Mutating a nanobody against a DNA repair methyltransferase

The target is methylated-DNA--protein-cysteine methyltransferase from Bacillales.

Target sequence: MEFEIIYWSLLEHEGWNLYLAATAKGLCFVGSQNQPFEELSLWAEKHFPGSTLIQNNEKLQLYVEELMEYFQGKRRTFTIPSDYHGTAFQVAVWKALCEIPYGETKSYSDIANHIQKPAAVRAVGTAIGANPVLITVPCHRVIGKNGKLTGFRGGLEMKKRLLELERESMSVTT

Starting nanobody (the binder), numbered sequentially along its chain: QVQLQESGGGLVQAGGSLRLSCAASGNPEDLRYMGWYRQAPGKEREFVAAIFVRGLRIYADSVKGRFTISRDNAKNTVYLQMNSLKPEDTAVYYCASAFPKYWGQGTQVTVSS

All structures and binding effects described here are predicted by computation, and none has been measured in a laboratory.

The first step, I58E, produces far weaker predicted binding than its parent, the starting design. In the binder's CDR2, I58 packs against the target's F37 and L53, while the glutamate variant has no reliable pose. Burying a charge against these hydrophobic side chains is probably too costly.

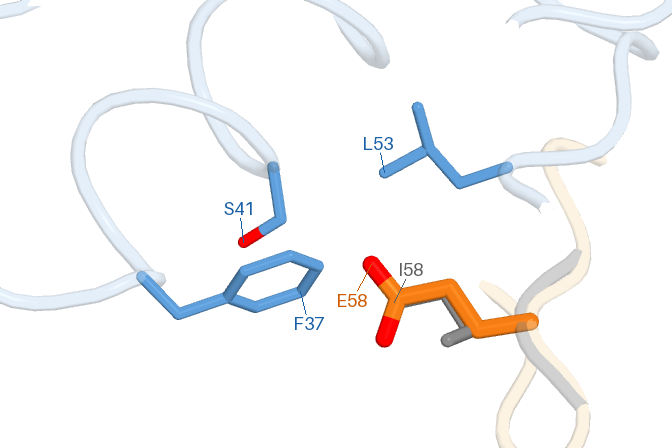
I58E overlaid on the parent's pose near target F37, S41 and L53, with the old side chain gray, the new one orange and target residues blue. Only one of the repeated predictions is pictured each time, with dashes for its possible hydrogen bonds; some don't hold up in repeat predictions, and the text doesn't count them.

Next the binder is altered by Y59M, and its predicted grip tightens. Methionine keeps the tyrosine's contact with target T52 and adds a backbone hydrogen bond with target L53, although binder R54 loses one with target G50. A flexible side chain may let CDR2 settle closer to the target's strand. This variant becomes the parent.

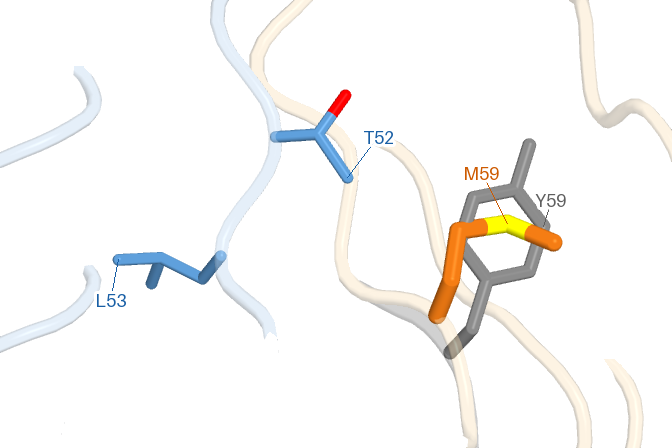
Y59M beside target T52 and L53.

With R54H, also in CDR2, predicted binding deteriorates sharply. Arginine packs on target E45 and P49 and makes a hydrogen bond to E45 involving the backbone. Histidine retains only a hydrogen bond to E45, suggesting that the long arginine matters for the surface it covers.

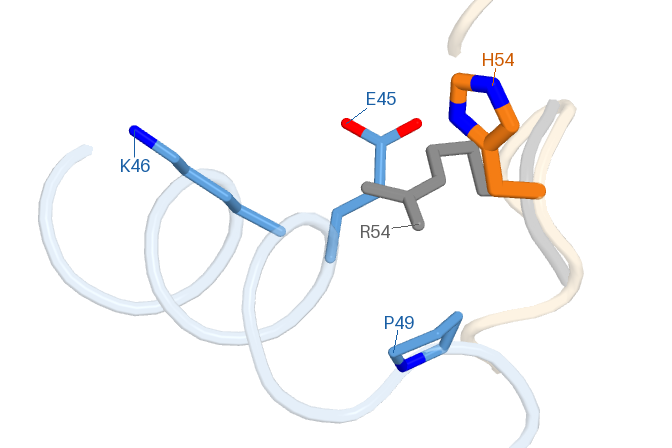
R54H with target E45, K46 and P49.

What F52Y produces is tighter predicted binding. The binder's phenylalanine lies against S41 and E45 on a target helix. Tyrosine preserves that packing, also touches L42, and hydrogen bonds to S41, so an aromatic ring with a polar tip seems suited to this partly polar surface. F52Y is carried forward.

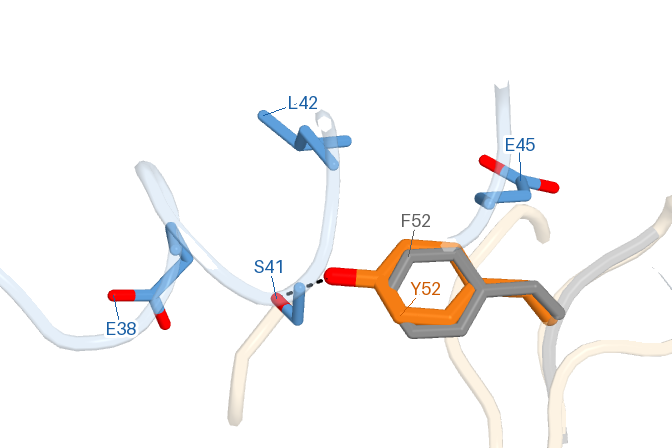
F52Y with target E38, S41, L42 and E45.

The mutation I58L greatly loosens the predicted grip. Leucine still touches target F37 and L53. Elsewhere, binder M59 loses its packing on target T52, while binder V53 and K64 gain hydrogen bonds to target E45 and Y7. These contacts hardly explain so large a drop, but isoleucine's particular branching may help position CDR2.

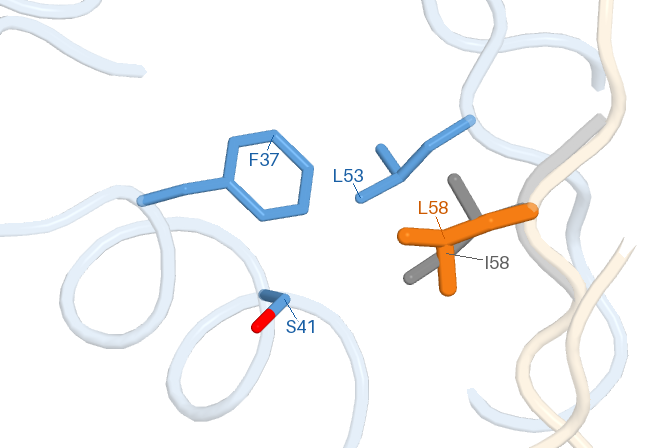
I58L with target F37, S41 and L53.

For the pair L56G/F99R, predicted binding falls far below the parent's. Binder L56 normally nestles among target S41, A44, E45, S51 and L53, and F99 in CDR3 rests on target E38. The double mutant yields no dependable pose. Glycine would vacate the leucine's site and arginine would replace a ring with a charge, but their effects cannot be separated.

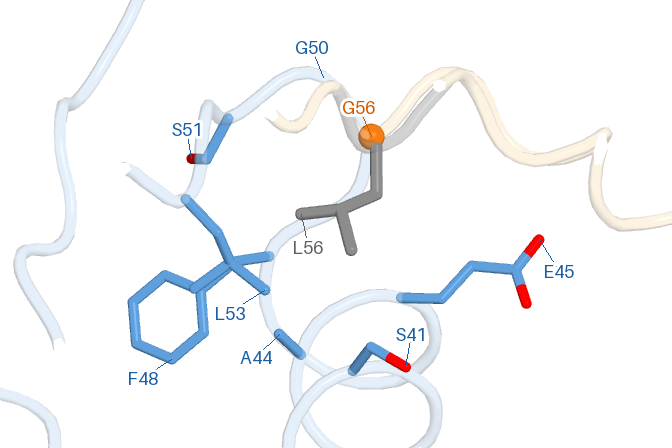
L56G overlaid on the parent's pose, with target residues including S41, A44, E45, S51 and L53.

L56Y on its own gives much weaker predicted binding. Leucine fits between the target's helix and its S51 to L53 stretch, whereas with tyrosine the complex cannot be modelled with confidence. The site may be too confined for a large, rigid ring.

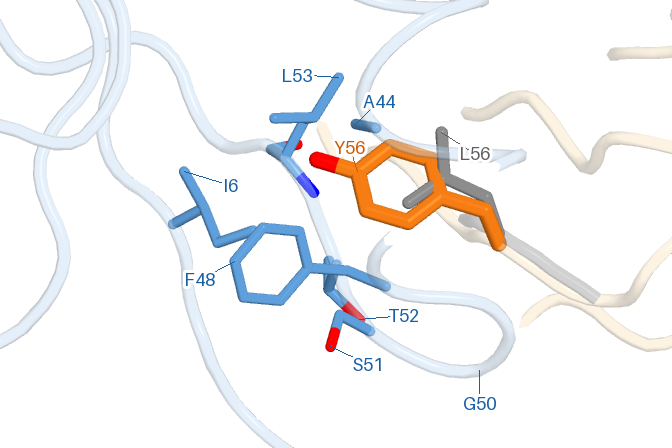
L56Y overlaid on the parent's pose, with target residues including A44, F48, S51 and L53.

When the binder takes I58Y, its predicted hold slackens greatly. In place of isoleucine's packing on target F37 and L53, no credible pose emerges. Taken with the glutamate and leucine variants, this suggests that the site selects for shape as well as hydrophobicity.

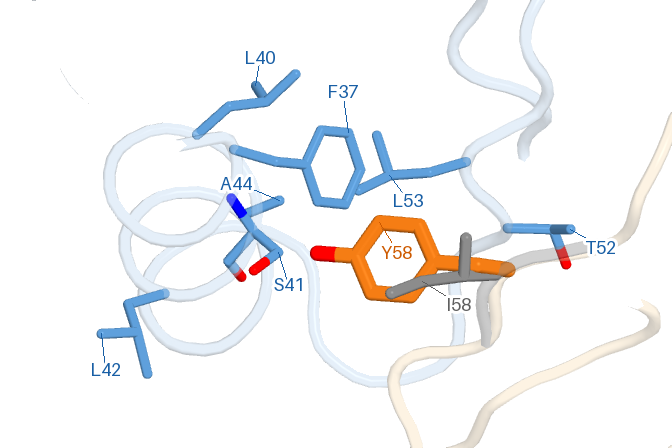
I58Y overlaid on the parent's pose, with target residues including F37, S41 and L53.

With R54S, predicted binding is far poorer than the parent's. Serine touches target E45 and hydrogen bonds to it, but does not reach P49, and binder L56 loses contact with target S41. As with histidine, a hydrogen bond seems unable to replace arginine's length, and perhaps its positive charge near E45.

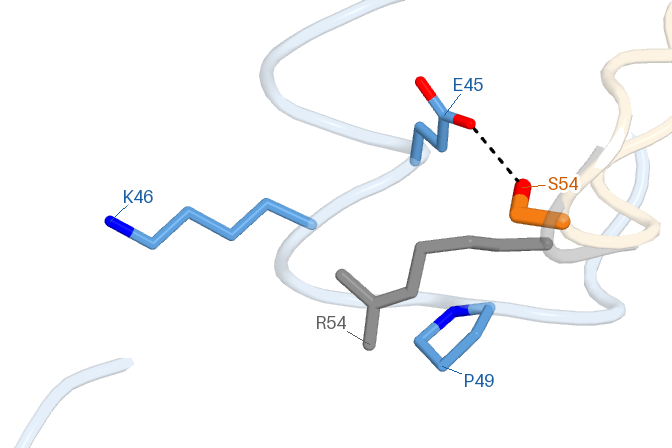
R54S with target E45, K46 and P49.

The result of Y52A is weaker predicted binding. Alanine touches only target E45, giving up the packing on S41 and L42 and the hydrogen bond to S41. The binder's Y33 now packs on S41 and bonds to it, and binder K64 bonds to target Y7, but these apparently fall short of replacing the lost tyrosine.

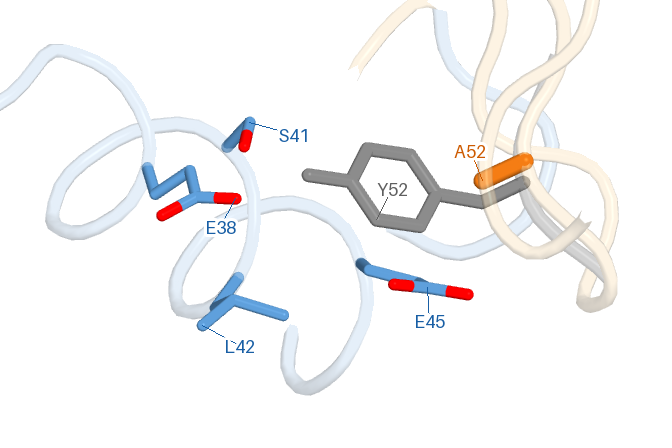
Y52A with target E38, S41, L42 and E45.

The binder is then changed by Y33L/P100G, and its predicted grip strengthens. Neither position, in CDR1 and CDR3 respectively, contacts the target consistently before or after. However, binder F99 now packs on target F37. The pair may act indirectly by letting CDR3 shift, though neither mutation can be credited alone. Both enter the parent.

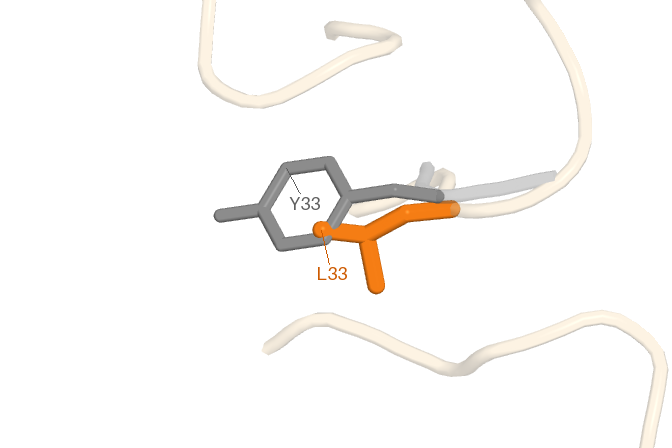
Y33L, with no target residue near enough to be drawn.

On the reversion Y52F, predicted binding declines. The ring still packs on target S41, L42 and E45, but its hydrogen bond to S41 disappears, as does the backbone hydrogen bond between binder R54 and target E45. Since the mutation removes only a hydroxyl, that group is the likely source of tyrosine's advantage.

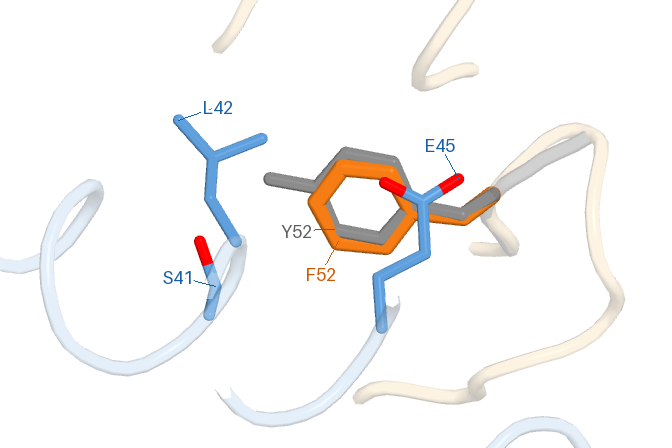
Y52F with target S41, L42 and E45.

Y52F/R57K also produces weaker predicted binding. Lysine at binder position 57 reproduces arginine's backbone hydrogen bonds with target S51 and L53 and its packing on T52. The bonds from binder residues 52 and 54 to target S41 and E45 are again lost, and binder F99 leaves target F37. Y52F alone could account for the decline.

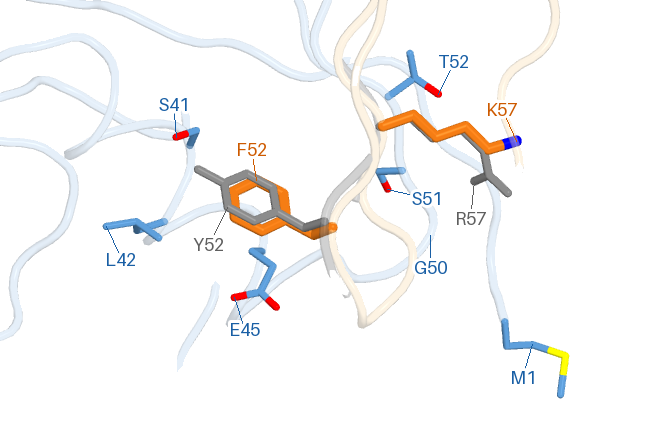
R57K and Y52F, with target residues including S41, L42, E45, S51 and T52.

M59L leaves the predicted grip about as it was. Like methionine, leucine packs on target T52 and keeps the backbone hydrogen bond with L53, so either aliphatic side chain appears adequate. The parent keeps methionine.

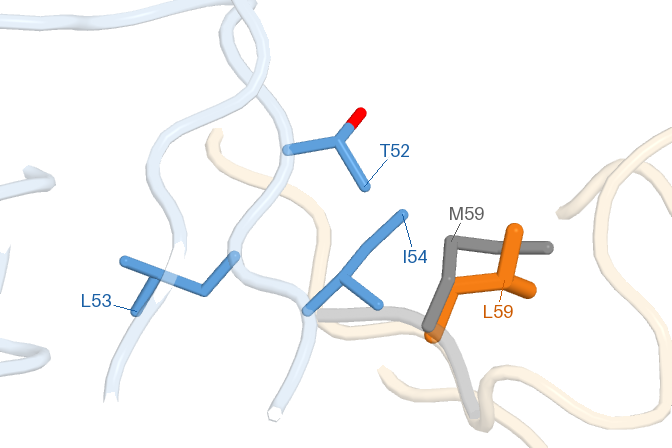
M59L with target T52, L53 and I54.

With V53E, predicted binding holds roughly steady. Valine and glutamate at this CDR2 position both merely graze target E45, which may be why even a like charge is tolerated. The mutation is not retained.

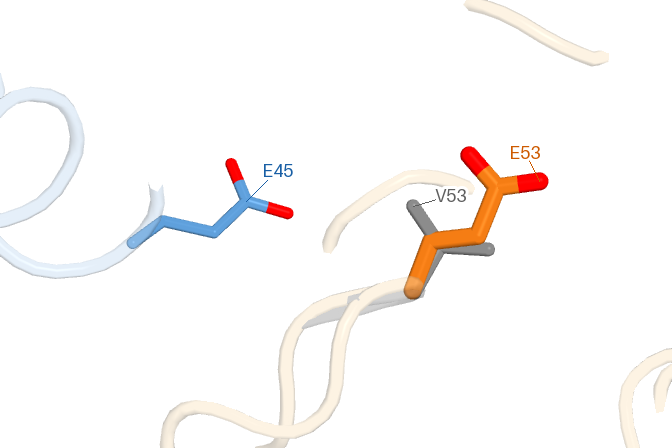
V53E near target E45.

What V53I/R57K produces is essentially unaltered predicted binding. Isoleucine, like valine, only brushes target E45, and lysine preserves arginine's contacts with target S51, T52 and L53. Backbone hydrogen bonds need no particular side chain, which plausibly explains the tolerance at binder position 57. The parent is unchanged.

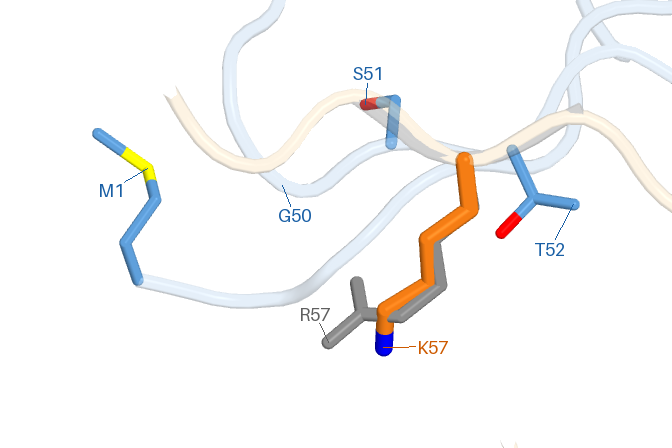
R57K with target M1, G50, S51 and T52.

Under R57K/M59Y, the predicted grip loosens drastically. Both parent residues pair through their backbones with the target's S51 to L53 stretch and pack on T52, but the variant has no trustworthy pose. Lysine was tolerated in the previous step, so suspicion falls on tyrosine. Yet the starting design docks with Y59, so the combination or the changed background may be responsible.

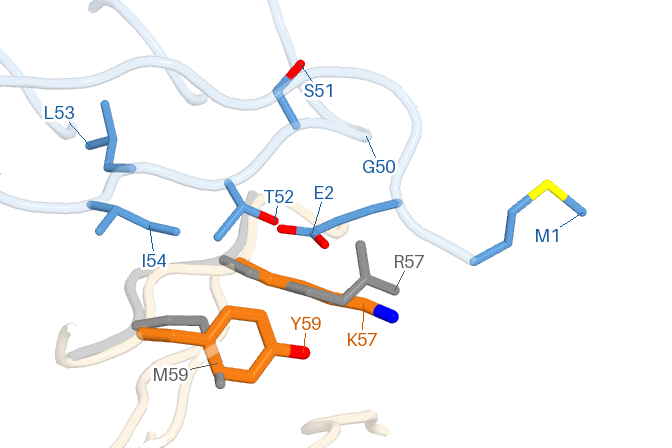
R57K and M59Y overlaid on the parent's pose, with target residues including S51, T52, L53 and I54.

With L56F, predicted binding drops steeply against the parent. Phenylalanine keeps leucine's contacts with target A44, E45, S51 and L53 and exchanges S41 for F48. Meanwhile, binder R54 loses both its packing on target E45 and its backbone hydrogen bond there. As with tyrosine, the ring seems too bulky, here apparently disturbing a neighbour.

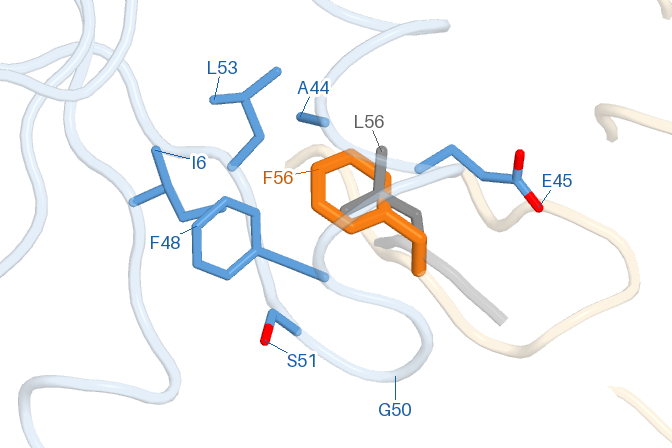
L56F with target residues including A44, E45, F48, S51 and L53.

The best design overall carries Y33L/F52Y/Y59M/P100G. It has a confidently modelled interface and is predicted to bind far better than the start.

Final sequence: QVQLQESGGGLVQAGGSLRLSCAASGNPEDLRLMGWYRQAPGKEREFVAAIYVRGLRIMADSVKGRFTISRDNAKNTVYLQMNSLKPEDTAVYYCASAFGKYWGQGTQVTVSS

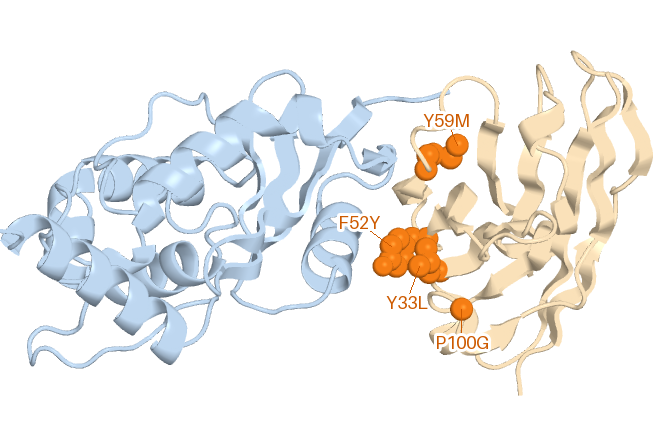
The final complex, with the target pale blue, the binder pale orange and side chains that differ from the start as orange spheres.

The predictions favor a binder whose CDR2 spans the target's helix from F37 to E45 and the stretch from S51 to L53. Against the helix, binder position 52 does best with tyrosine, which offers a ring for packing and a hydroxyl for target S41, and position 54 with a long arginine at target E45. Leucine at binder position 56 and isoleucine at 58 supply closely fitted hydrophobic packing. Positions 57 and 59 pair with the target through the backbone, accepting arginine or lysine at 57 and methionine or leucine at 59.

Around this core, the final model has binder F99 on target F37 and E38, alongside the favored Y33L/P100G pair. Binder R32 forms a salt bridge with target E45, binder D61 and K64 rest on target I54, and K64 bonds to target Y7, though no step mutates these three binder residues. Binder position 53 tolerates both replacements tried. The predictions argue against aromatic rings at binder positions 56, 58 and 59, against glutamate or even leucine at 58, against shortening R54, and against removing the hydroxyl or ring of Y52.